Reshaping a nanobody against a receiver box response regulator

The target is a receiver box response regulator from Natrialbaceae, or possibly one domain of it.

Target sequence: MQVLVAEDDEHINEMLVYRLETAGYDVISFQNGDECWEYLKDTDEPPDALLLDVMMPGMDGFDVLRRLREYDFDPEPAVIIVSGRGLEQDVLTGFDLGVDDYVTKPFSPSEVVARLRRILQ

Starting nanobody, numbered sequentially along the chain: EVQLVESGGGLVQPGGSLTLSCAASGFTVSTRRMAWYRQAPGKKRELVAGIFPNGLTAYMDSVKGRFTISRDNAKNSVYLQMNSLRAEDTAVYYCATTIGRRSTRRPPSPYLWGQGTLVTVSS

Predicted complex (target, then binder):
């Protein structure tokens, strides 16, 4: 199973990649929303899941997600938002865009991996 | 087979209360984001309330403080407690979840919907 990580903080990004790879996932990561979207629209092998930060350079995580939902992926990837913003409007946007889970920073990387595993089961 | 079945709708007076239920089968409600939507005659369907697996909730402004979403994992069910009901709350209410790993996209939305339950608020 392949997981895409989009997180602009280098330390958090590397930690998530390490924990996901240790759990047996193939991981591709980006620190920039524009690069993340360019990969998604051009790939022949879409990921099984995305971990998206909301606040990133270029497109933010919700911009990436809006484009993902409009694009014709089959099957559609599962999505977890990982965000430092717990604003109710962001959580509401996550519901509108069909996000599978919404996790606020700070978070336990082990808990995020466990949630991802349950969603993908 | 994955299904959502709403119940608990009915006729109620303004200021009254109702509890809507959503029984799920084919998946565990605690592992999925769950939401209530409503559609009044002649209007577009709108999000009312939602709950994520970690317990984070959100409500549309017009129901905040009056409605509460909750879940009961033992019954594999989600509830919408509606208090201080108003005429404007009259609608068909739908329970919904995401279908994050579909082999097809035969509804264009990522949502799985129930059949709906009618709530009528009138004198």
């Amino acid at each position: 199973m392949q997981v895409l990580v989009a997180e602009d903080d280098e330390h958090i990004n590397e930690m998530l990649v390490y924990r996901l790879e240790t759990a047996g996932y193939d991981v591709i990561s980006f620190q920039n929303g524009d690069e993340c979207w360019e990969y998604l629209k051009d790939t022949d092998e879409p990921p099984d899941a995305l971990l998206l930060d909301v606040m990133m350079p270029g497109m933010d995580g919700f911009d990436v997600l809006r484009r993902l939902r409009e694009y014709d992926f089959d099957p559609e990837p599962a999505v977890i938002i990982v965000s430092g913003r717990g604003l109710e409007q962001d959580v509401l946007t996550g519901f509108d865009l069909g996000v599978d889970d919404y996790v606020t920073k700070p978070f336990s990387p082990s808990e995020v991996v466990a949630r991802l595993r349950r969603i993908l089961q | 087979e994955v299904q959502l079945v709403e119940s608990g709708g009915g006729l109620v007076q303004p200021g009254g209360s109702l509890t809507l239920s959503c029984a799920a089968s084919g998946f565990t409600v605690s592992t999925r984001r769950m939401a209530w939507y409503r559609q009044a005659p002649g209007k577009k369907r709108e999000l009312v309330a939602g709950i994520f697996p970690n317990g984070l909730t959100a409500y549309m402004d017009s129901v905040k403080g009056r409605f509460t979403i909750s879940r009961d994992n033992a019954k594999n069910s989600v509830y919408l407690q509606m208090n201080s009901l108003r005429a404007e709350d009259t609608a068909v209410y739908y329970c919904a979840t995401t279908i994050g790993r579909r082999s097809t996209r035969r509804p264009p939305s990522p949502y799985l919907w129930g059949q709906g339950t009618l709530v009528t608020v009138s004198s």

The structures here are modeled, so read every effect on binding as a prediction.

The first variant carries T57I in the binder's CDR2 and ranks higher than the starting design. Thr57 only grazes the target's Val91, while Ile57 brushes both Val91 and Glu88. Such light contacts do little to explain the gain. This variant becomes the template, the best design so far, on which new mutations are made.

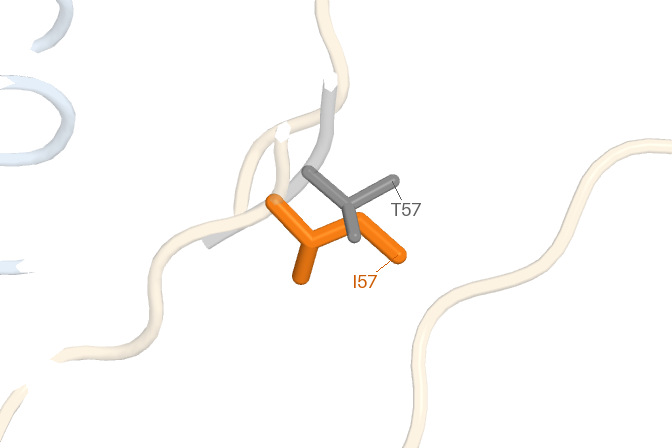
T57I, with the old side chain in gray and the new in orange; target residues, blue in these close-ups, are too distant to appear here. Throughout, dashed lines are the polar contacts of just the one model drawn; some don't hold up in repeat predictions, and the text doesn't count them.

F52N, also in CDR2, ranks lower than the template. Phe52 rests against the target's Val91, Phe95, Val99, Asp101 and Tyr102, whereas Asn52 hydrogen bonds to the backbone of Val99 and Asp100. The pose shifts, and the binder's Arg33 loses its contact with Asp100. The new bonds apparently fail to make up for the missing ring, so Phe52 stays.

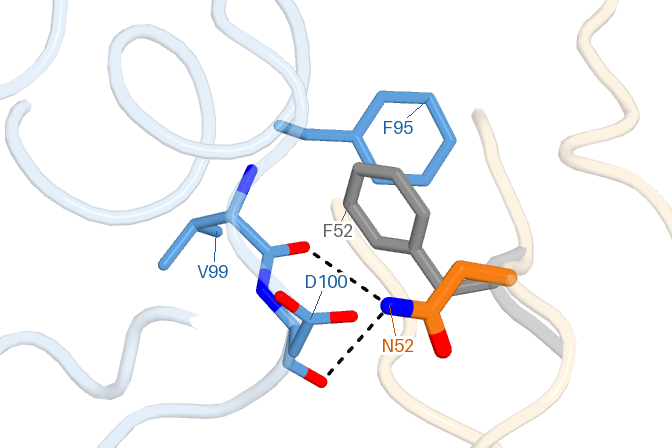
F52N beside target Phe95, Val99 and Asp100, with the old binder overlaid on the new pose.

Pairing F52N with R33I in CDR1 gives a variant that ranks higher. Where Arg33 hydrogen bonds to the target backbone at Phe95 and Val99, Ile33 nestles against those residues, Asp100 and Asp101. Asn52 now touches the target's Phe95 and hydrogen bonds to Asp101 and the Tyr102 backbone, while framework Tyr37 gains a bond to target Asp96. Only R33I separates this variant from the previous one, suggesting that the compact isoleucine lets Asn52 find better partners. Both mutations join the template.

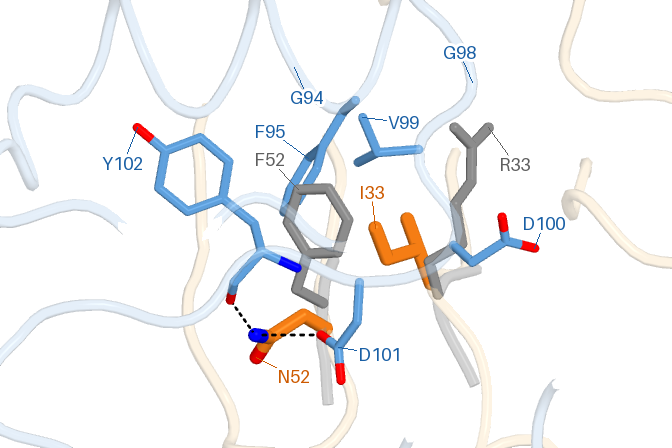
R33I and F52N among target Phe95, Val99, Asp100, Asp101 and Tyr102.

With P53N in CDR2 and Y111N in CDR3, the design ranks lower. Pro53 sits against the target's Asp101, which Asn53 only skims. Tyr111 hydrogen bonds to target Glu76, while the shorter Asn111 finds no lasting partner. Either loss could matter, and neither mutation is kept.

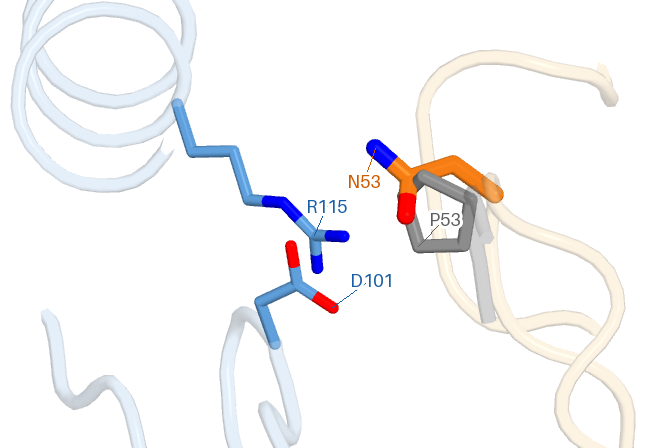
P53N near target Asp101 and Arg115.

N54W in CDR2 plus R102K in CDR3 leaves the ranking about unchanged. Trp54 trades asparagine's hydrogen bond to target Arg115 for one to Asp101, and lies against Val103, Glu111 and Arg115. Lys102 gives up arginine's contact with target Glu76 and bonds to the Gln121 backbone. The pose shifts, and gains may simply offset losses. The template stands.

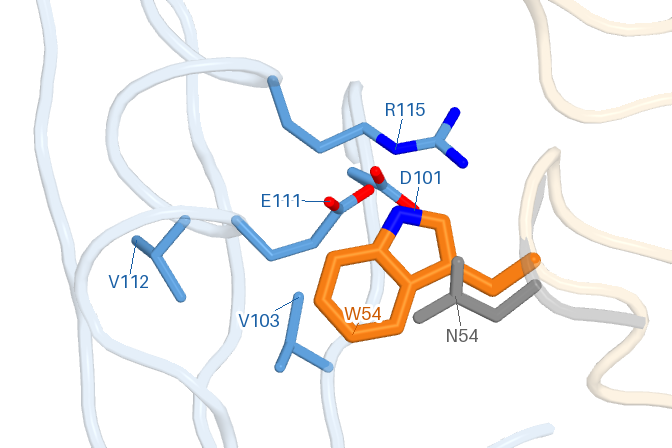
N54W with target Asp101, Val103, Glu111 and Arg115.

R102S on its own ranks about level with the template. Serine drops the arginine's contact with target Glu76, and the binder's Tyr111 loses its bond to the same residue. These interactions seem to count for little in this template, which keeps Arg102.

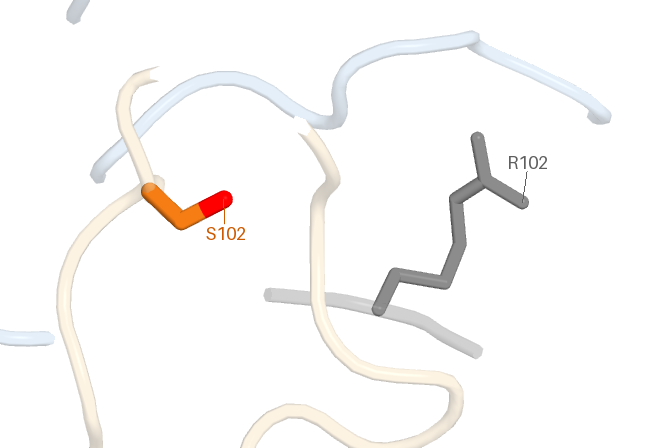
R102S, with the old binder overlaid on the new pose and no target residue near enough to show.

The CDR2 pair N52G and Y59W ranks far lower. In the template, Asn52 bonds to the target's Asp101 and Tyr102, and the Tyr59 backbone bonds to target Glu88. Glycine removes a bonding side chain and tryptophan adds bulk, but the variant cannot be placed reliably on the target, so the cause stays open.

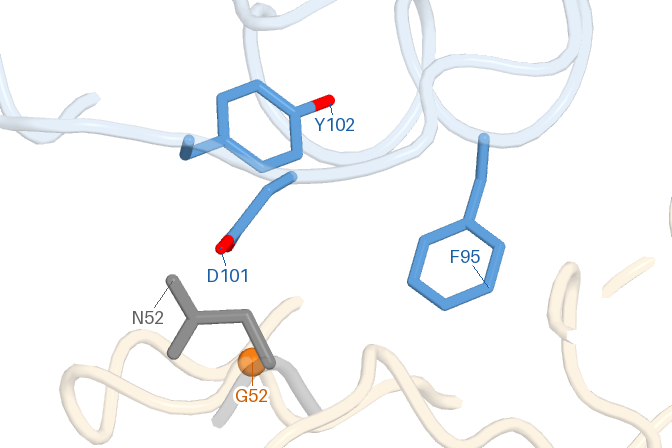
N52G with target Phe95, Asp101 and Tyr102.

Combining G50Y in CDR2 with R101Y in CDR3 also ranks far lower. Gly50 lies just within reach of the target's Phe95, and Arg101 leans on target Pro75. A tyrosine at position 50 might crowd Phe95, but the modeled complex is too uncertain to show new contacts or separate the mutations.

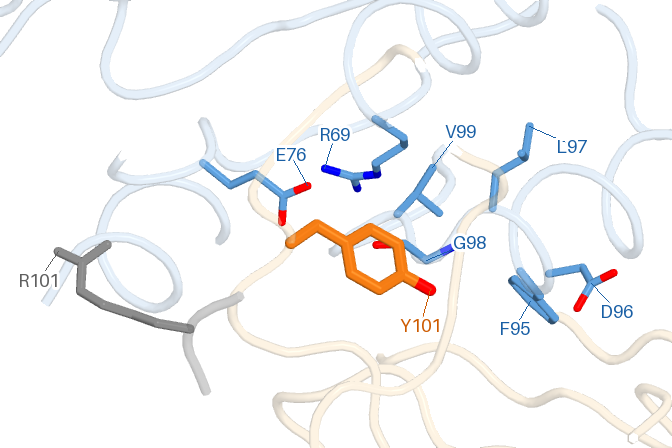
R101Y, with the variant overlaid on the earlier design's pose and target residues including Arg69, Glu76, Phe95 and Leu97.

A variant with I33M and R102G ranks far lower. Met33 touches the same target residues as Ile33, although the binder's Asn52 slips off Phe95. Gly102 loses target Glu76, but so does serine at no apparent cost. The contacts leave the size of the drop unexplained; methionine's different shape or a looser CDR3 could contribute.

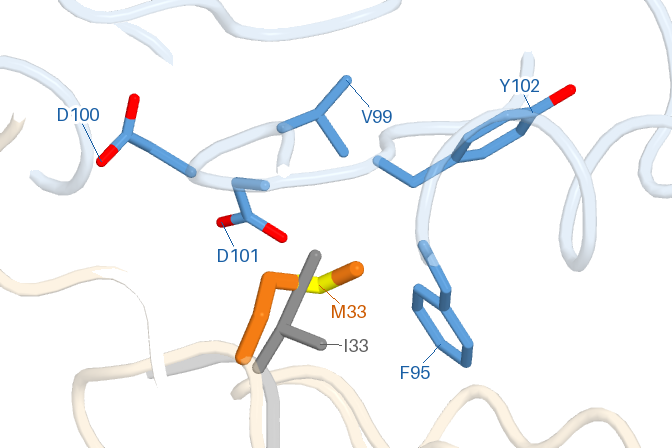
I33M against target Phe95, Val99, Asp100 and Asp101.

N52S ranks lower. Serine still touches the target's Phe95 but makes neither of asparagine's hydrogen bonds, to Asp101 and the Tyr102 backbone. Being small and polar is apparently not enough: the longer amide probably supplies the reach and geometry those partners need.

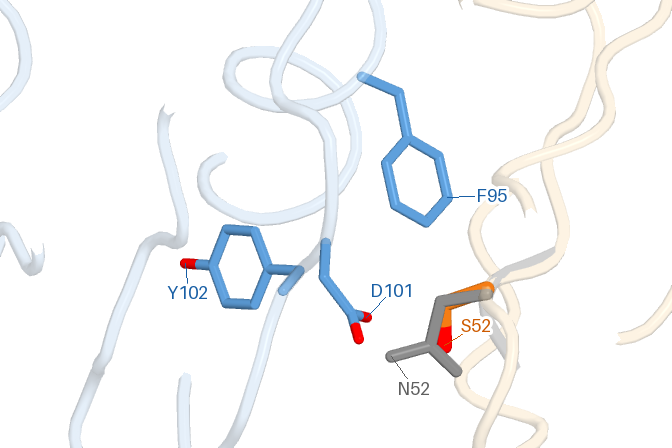
N52S beside target Phe95, Asp101 and Tyr102.

With G50V, the design ranks lower. Valine presses against the target's Leu92 and Phe95, where glycine makes hardly any contact, and the binder's Ala35, Tyr37 and Thr98 also meet Phe95. However, binder Asn52 loses Phe95 and binder Leu47 loses Asp96. The added bulk may disturb the surrounding fit, and Gly50 stays.

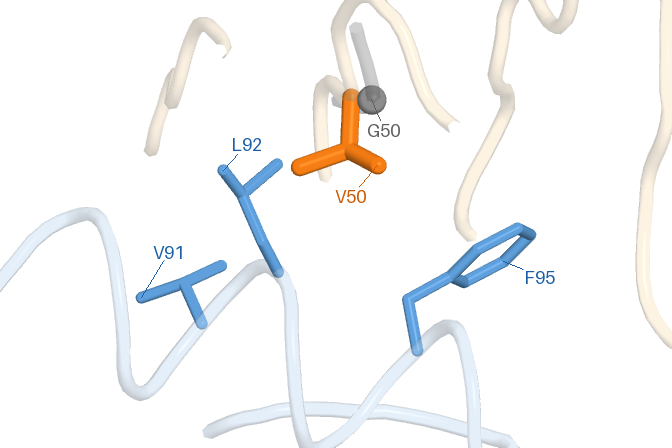
G50V with target Val91, Leu92 and Phe95.

S109G, in CDR3, ranks higher. Serine and glycine alike only skim the target's Asp96, Leu97 and Gly98, so the changes lie elsewhere in the loop. The binder's Arg102 gains contact with target Pro75, while its Thr104 and Arg106 hydrogen bond to the target backbone at Phe73 and Arg69, respectively. Glycine allows backbone angles that other residues resist, which may let CDR3 settle onto this surface. The template takes on S109G.

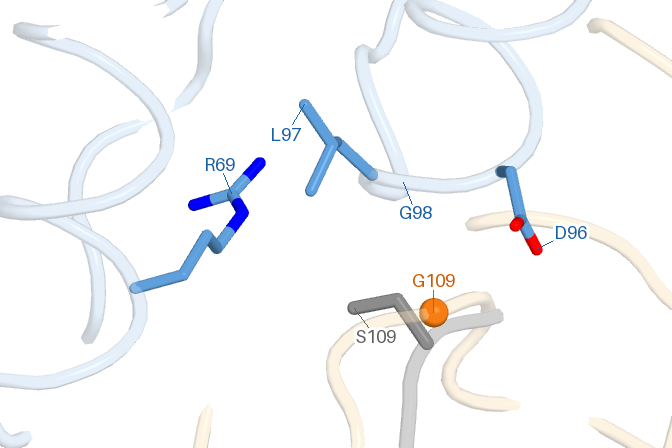
S109G near target Arg69, Asp96, Leu97 and Gly98.

Together, the CDR1 mutations T31E and I33H rank far lower. Thr31 contacts the target's Arg118 in the template, and Ile33 fits against target Phe95, Val99, Asp100 and Asp101. A polar ring may suit that spot poorly, but with no trustworthy model of the new interface, neither mutation can be singled out.

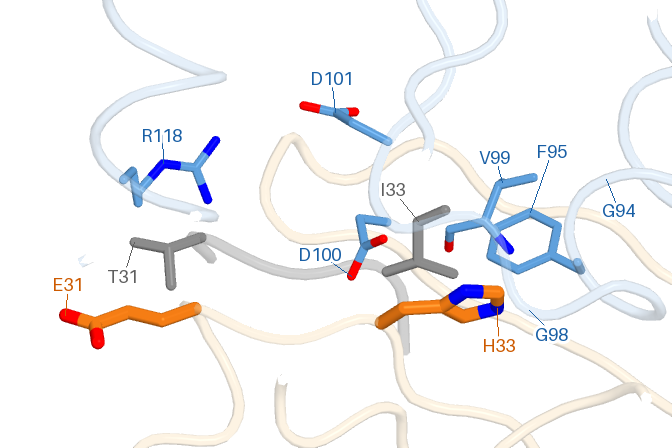
T31E and I33H with target Phe95, Val99, Asp100, Asp101 and Arg118.

P108G, in CDR3, ranks lower. Pro108 rests on the target's Arg69 and Leu97, whereas glycine holds no stable contact. The binder's Arg102 also comes away from target Pro75, Glu76 and Ala78. Proline probably provides both a contact surface and useful stiffness, even though glycine helps next door.

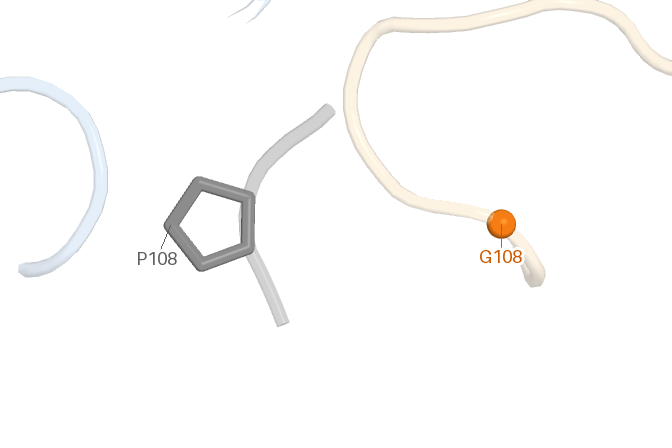
P108G, with the old binder overlaid on the new pose and no target residue within drawing range.

The S103I variant ranks far lower. Ser103 only brushes the target's Asp74 and Glu76, and Ile103 has no consistent partner. The neighboring binder residue, Arg102, loses target Pro75 and Ala78 along with its salt bridge to Asp100. A branched, greasy side chain beside this acidic stretch may push CDR3 out of shape.

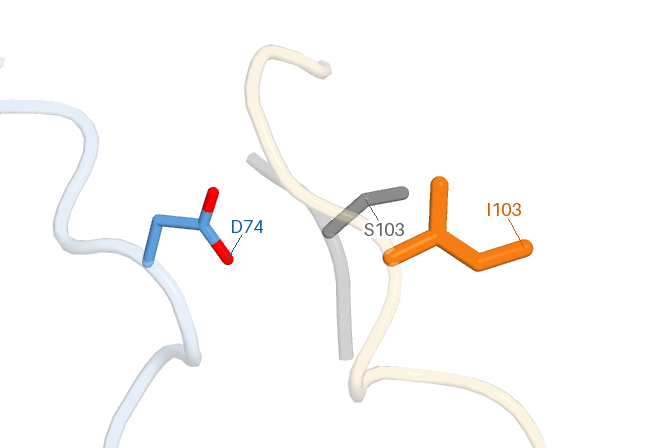
S103I near target Asp74.

T104K combined with P108G ranks lower. Lys104 touches the target's Asp74 instead of bonding to the Phe73 backbone, and Gly108 again lacks proline's contacts. The binder's Arg106 also loses its bonds to the target backbone at Arg69 and Glu70. Since P108G alone ranks lower too, lysine does not rescue it, but its own effect is unclear.

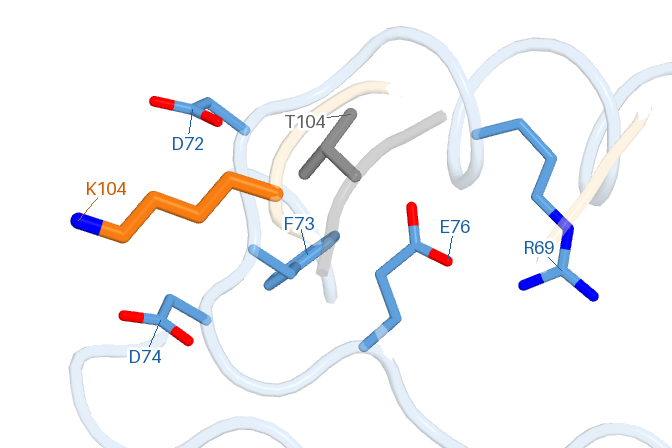
T104K with target Arg69, Asp72, Phe73, Asp74 and Glu76.

N52F, which restores the starting residue, ranks far lower. The ring regains its old target contacts, including Val91 and Val99, at the price of asparagine's hydrogen bonds. The binder's Ile33, Tyr37 and Leu47 also lose their hold on target Asp101, Asp96 and Leu92, respectively. Phenylalanine is favored in the earlier template with Arg33 and asparagine in this one with Ile33, suggesting that the two positions are coupled.

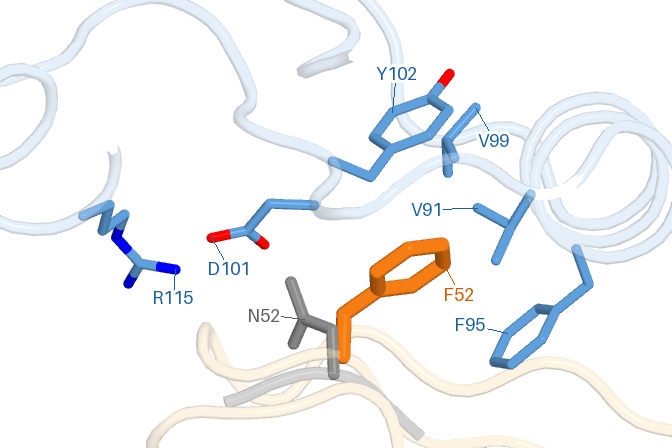
N52F among target Val91, Phe95, Val99, Asp101 and Tyr102.

R101E ranks about the same as the template. Arg101 only grazes the target's Asp74, and Glu101 makes no persistent contact. Reversing the charge probably matters little because this side chain is hardly engaged. The mutation is not kept.

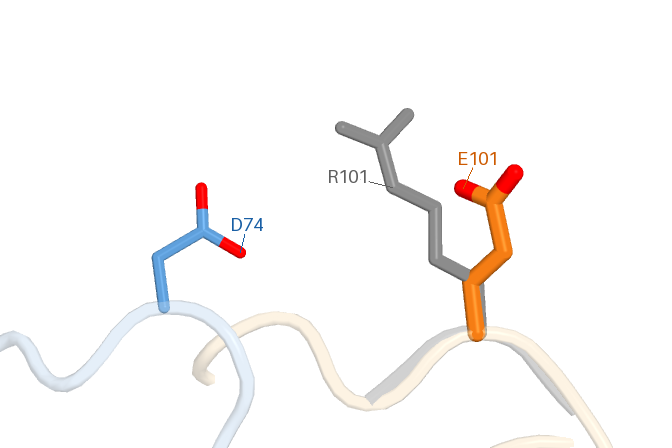
R101E near target Asp74.

The best design overall carries R33I, F52N, T57I and S109G. It ranks far higher than the starting nanobody, and its interface is predicted with confidence.

Final sequence: EVQLVESGGGLVQPGGSLTLSCAASGFTVSTRIMAWYRQAPGKKRELVAGINPNGLIAYMDSVKGRFTISRDNAKNSVYLQMNSLRAEDTAVYYCATTIGRRSTRRPPGPYLWGQGTLVTVSS

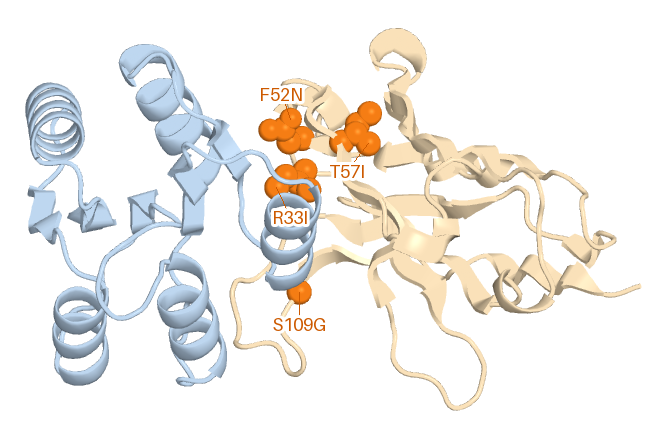
The whole final complex, with the target in pale blue, the binder in pale orange and the side chains that differ from the start as orange spheres.

The predictions favor a binder that covers the target's hydrophobic Val91, Leu92 and Phe95 while bonding to the polar groups nearby. Central to this are a compact, branched isoleucine at binder position 33 and an asparagine at 52 that reaches target Asp101 and the Tyr102 backbone. Around them, the binder's Leu47, Pro53, Leu56 and Ala58 supply nonpolar contact, and isoleucine is preferred to threonine at 57. Framework Tyr37 and Lys64 meet the target's acidic Asp96 and Glu88.

In CDR3, the models favor a rigid Pro108 beside a flexible Gly109, with a small, polar Ser103. In that arrangement, the binder's Arg102, Thr104 and Arg106 bond to the target backbone between Arg69 and Glu76, and the arginines form salt bridges with target Asp100 and Asp72.

The predictions argue against bulk at binder position 50, serine or phenylalanine at 52 alongside Ile33, isoleucine at 103 and glycine at 108. Extra contact at one position is no sure gain, so judge each mutation by what happens to its neighbors as well.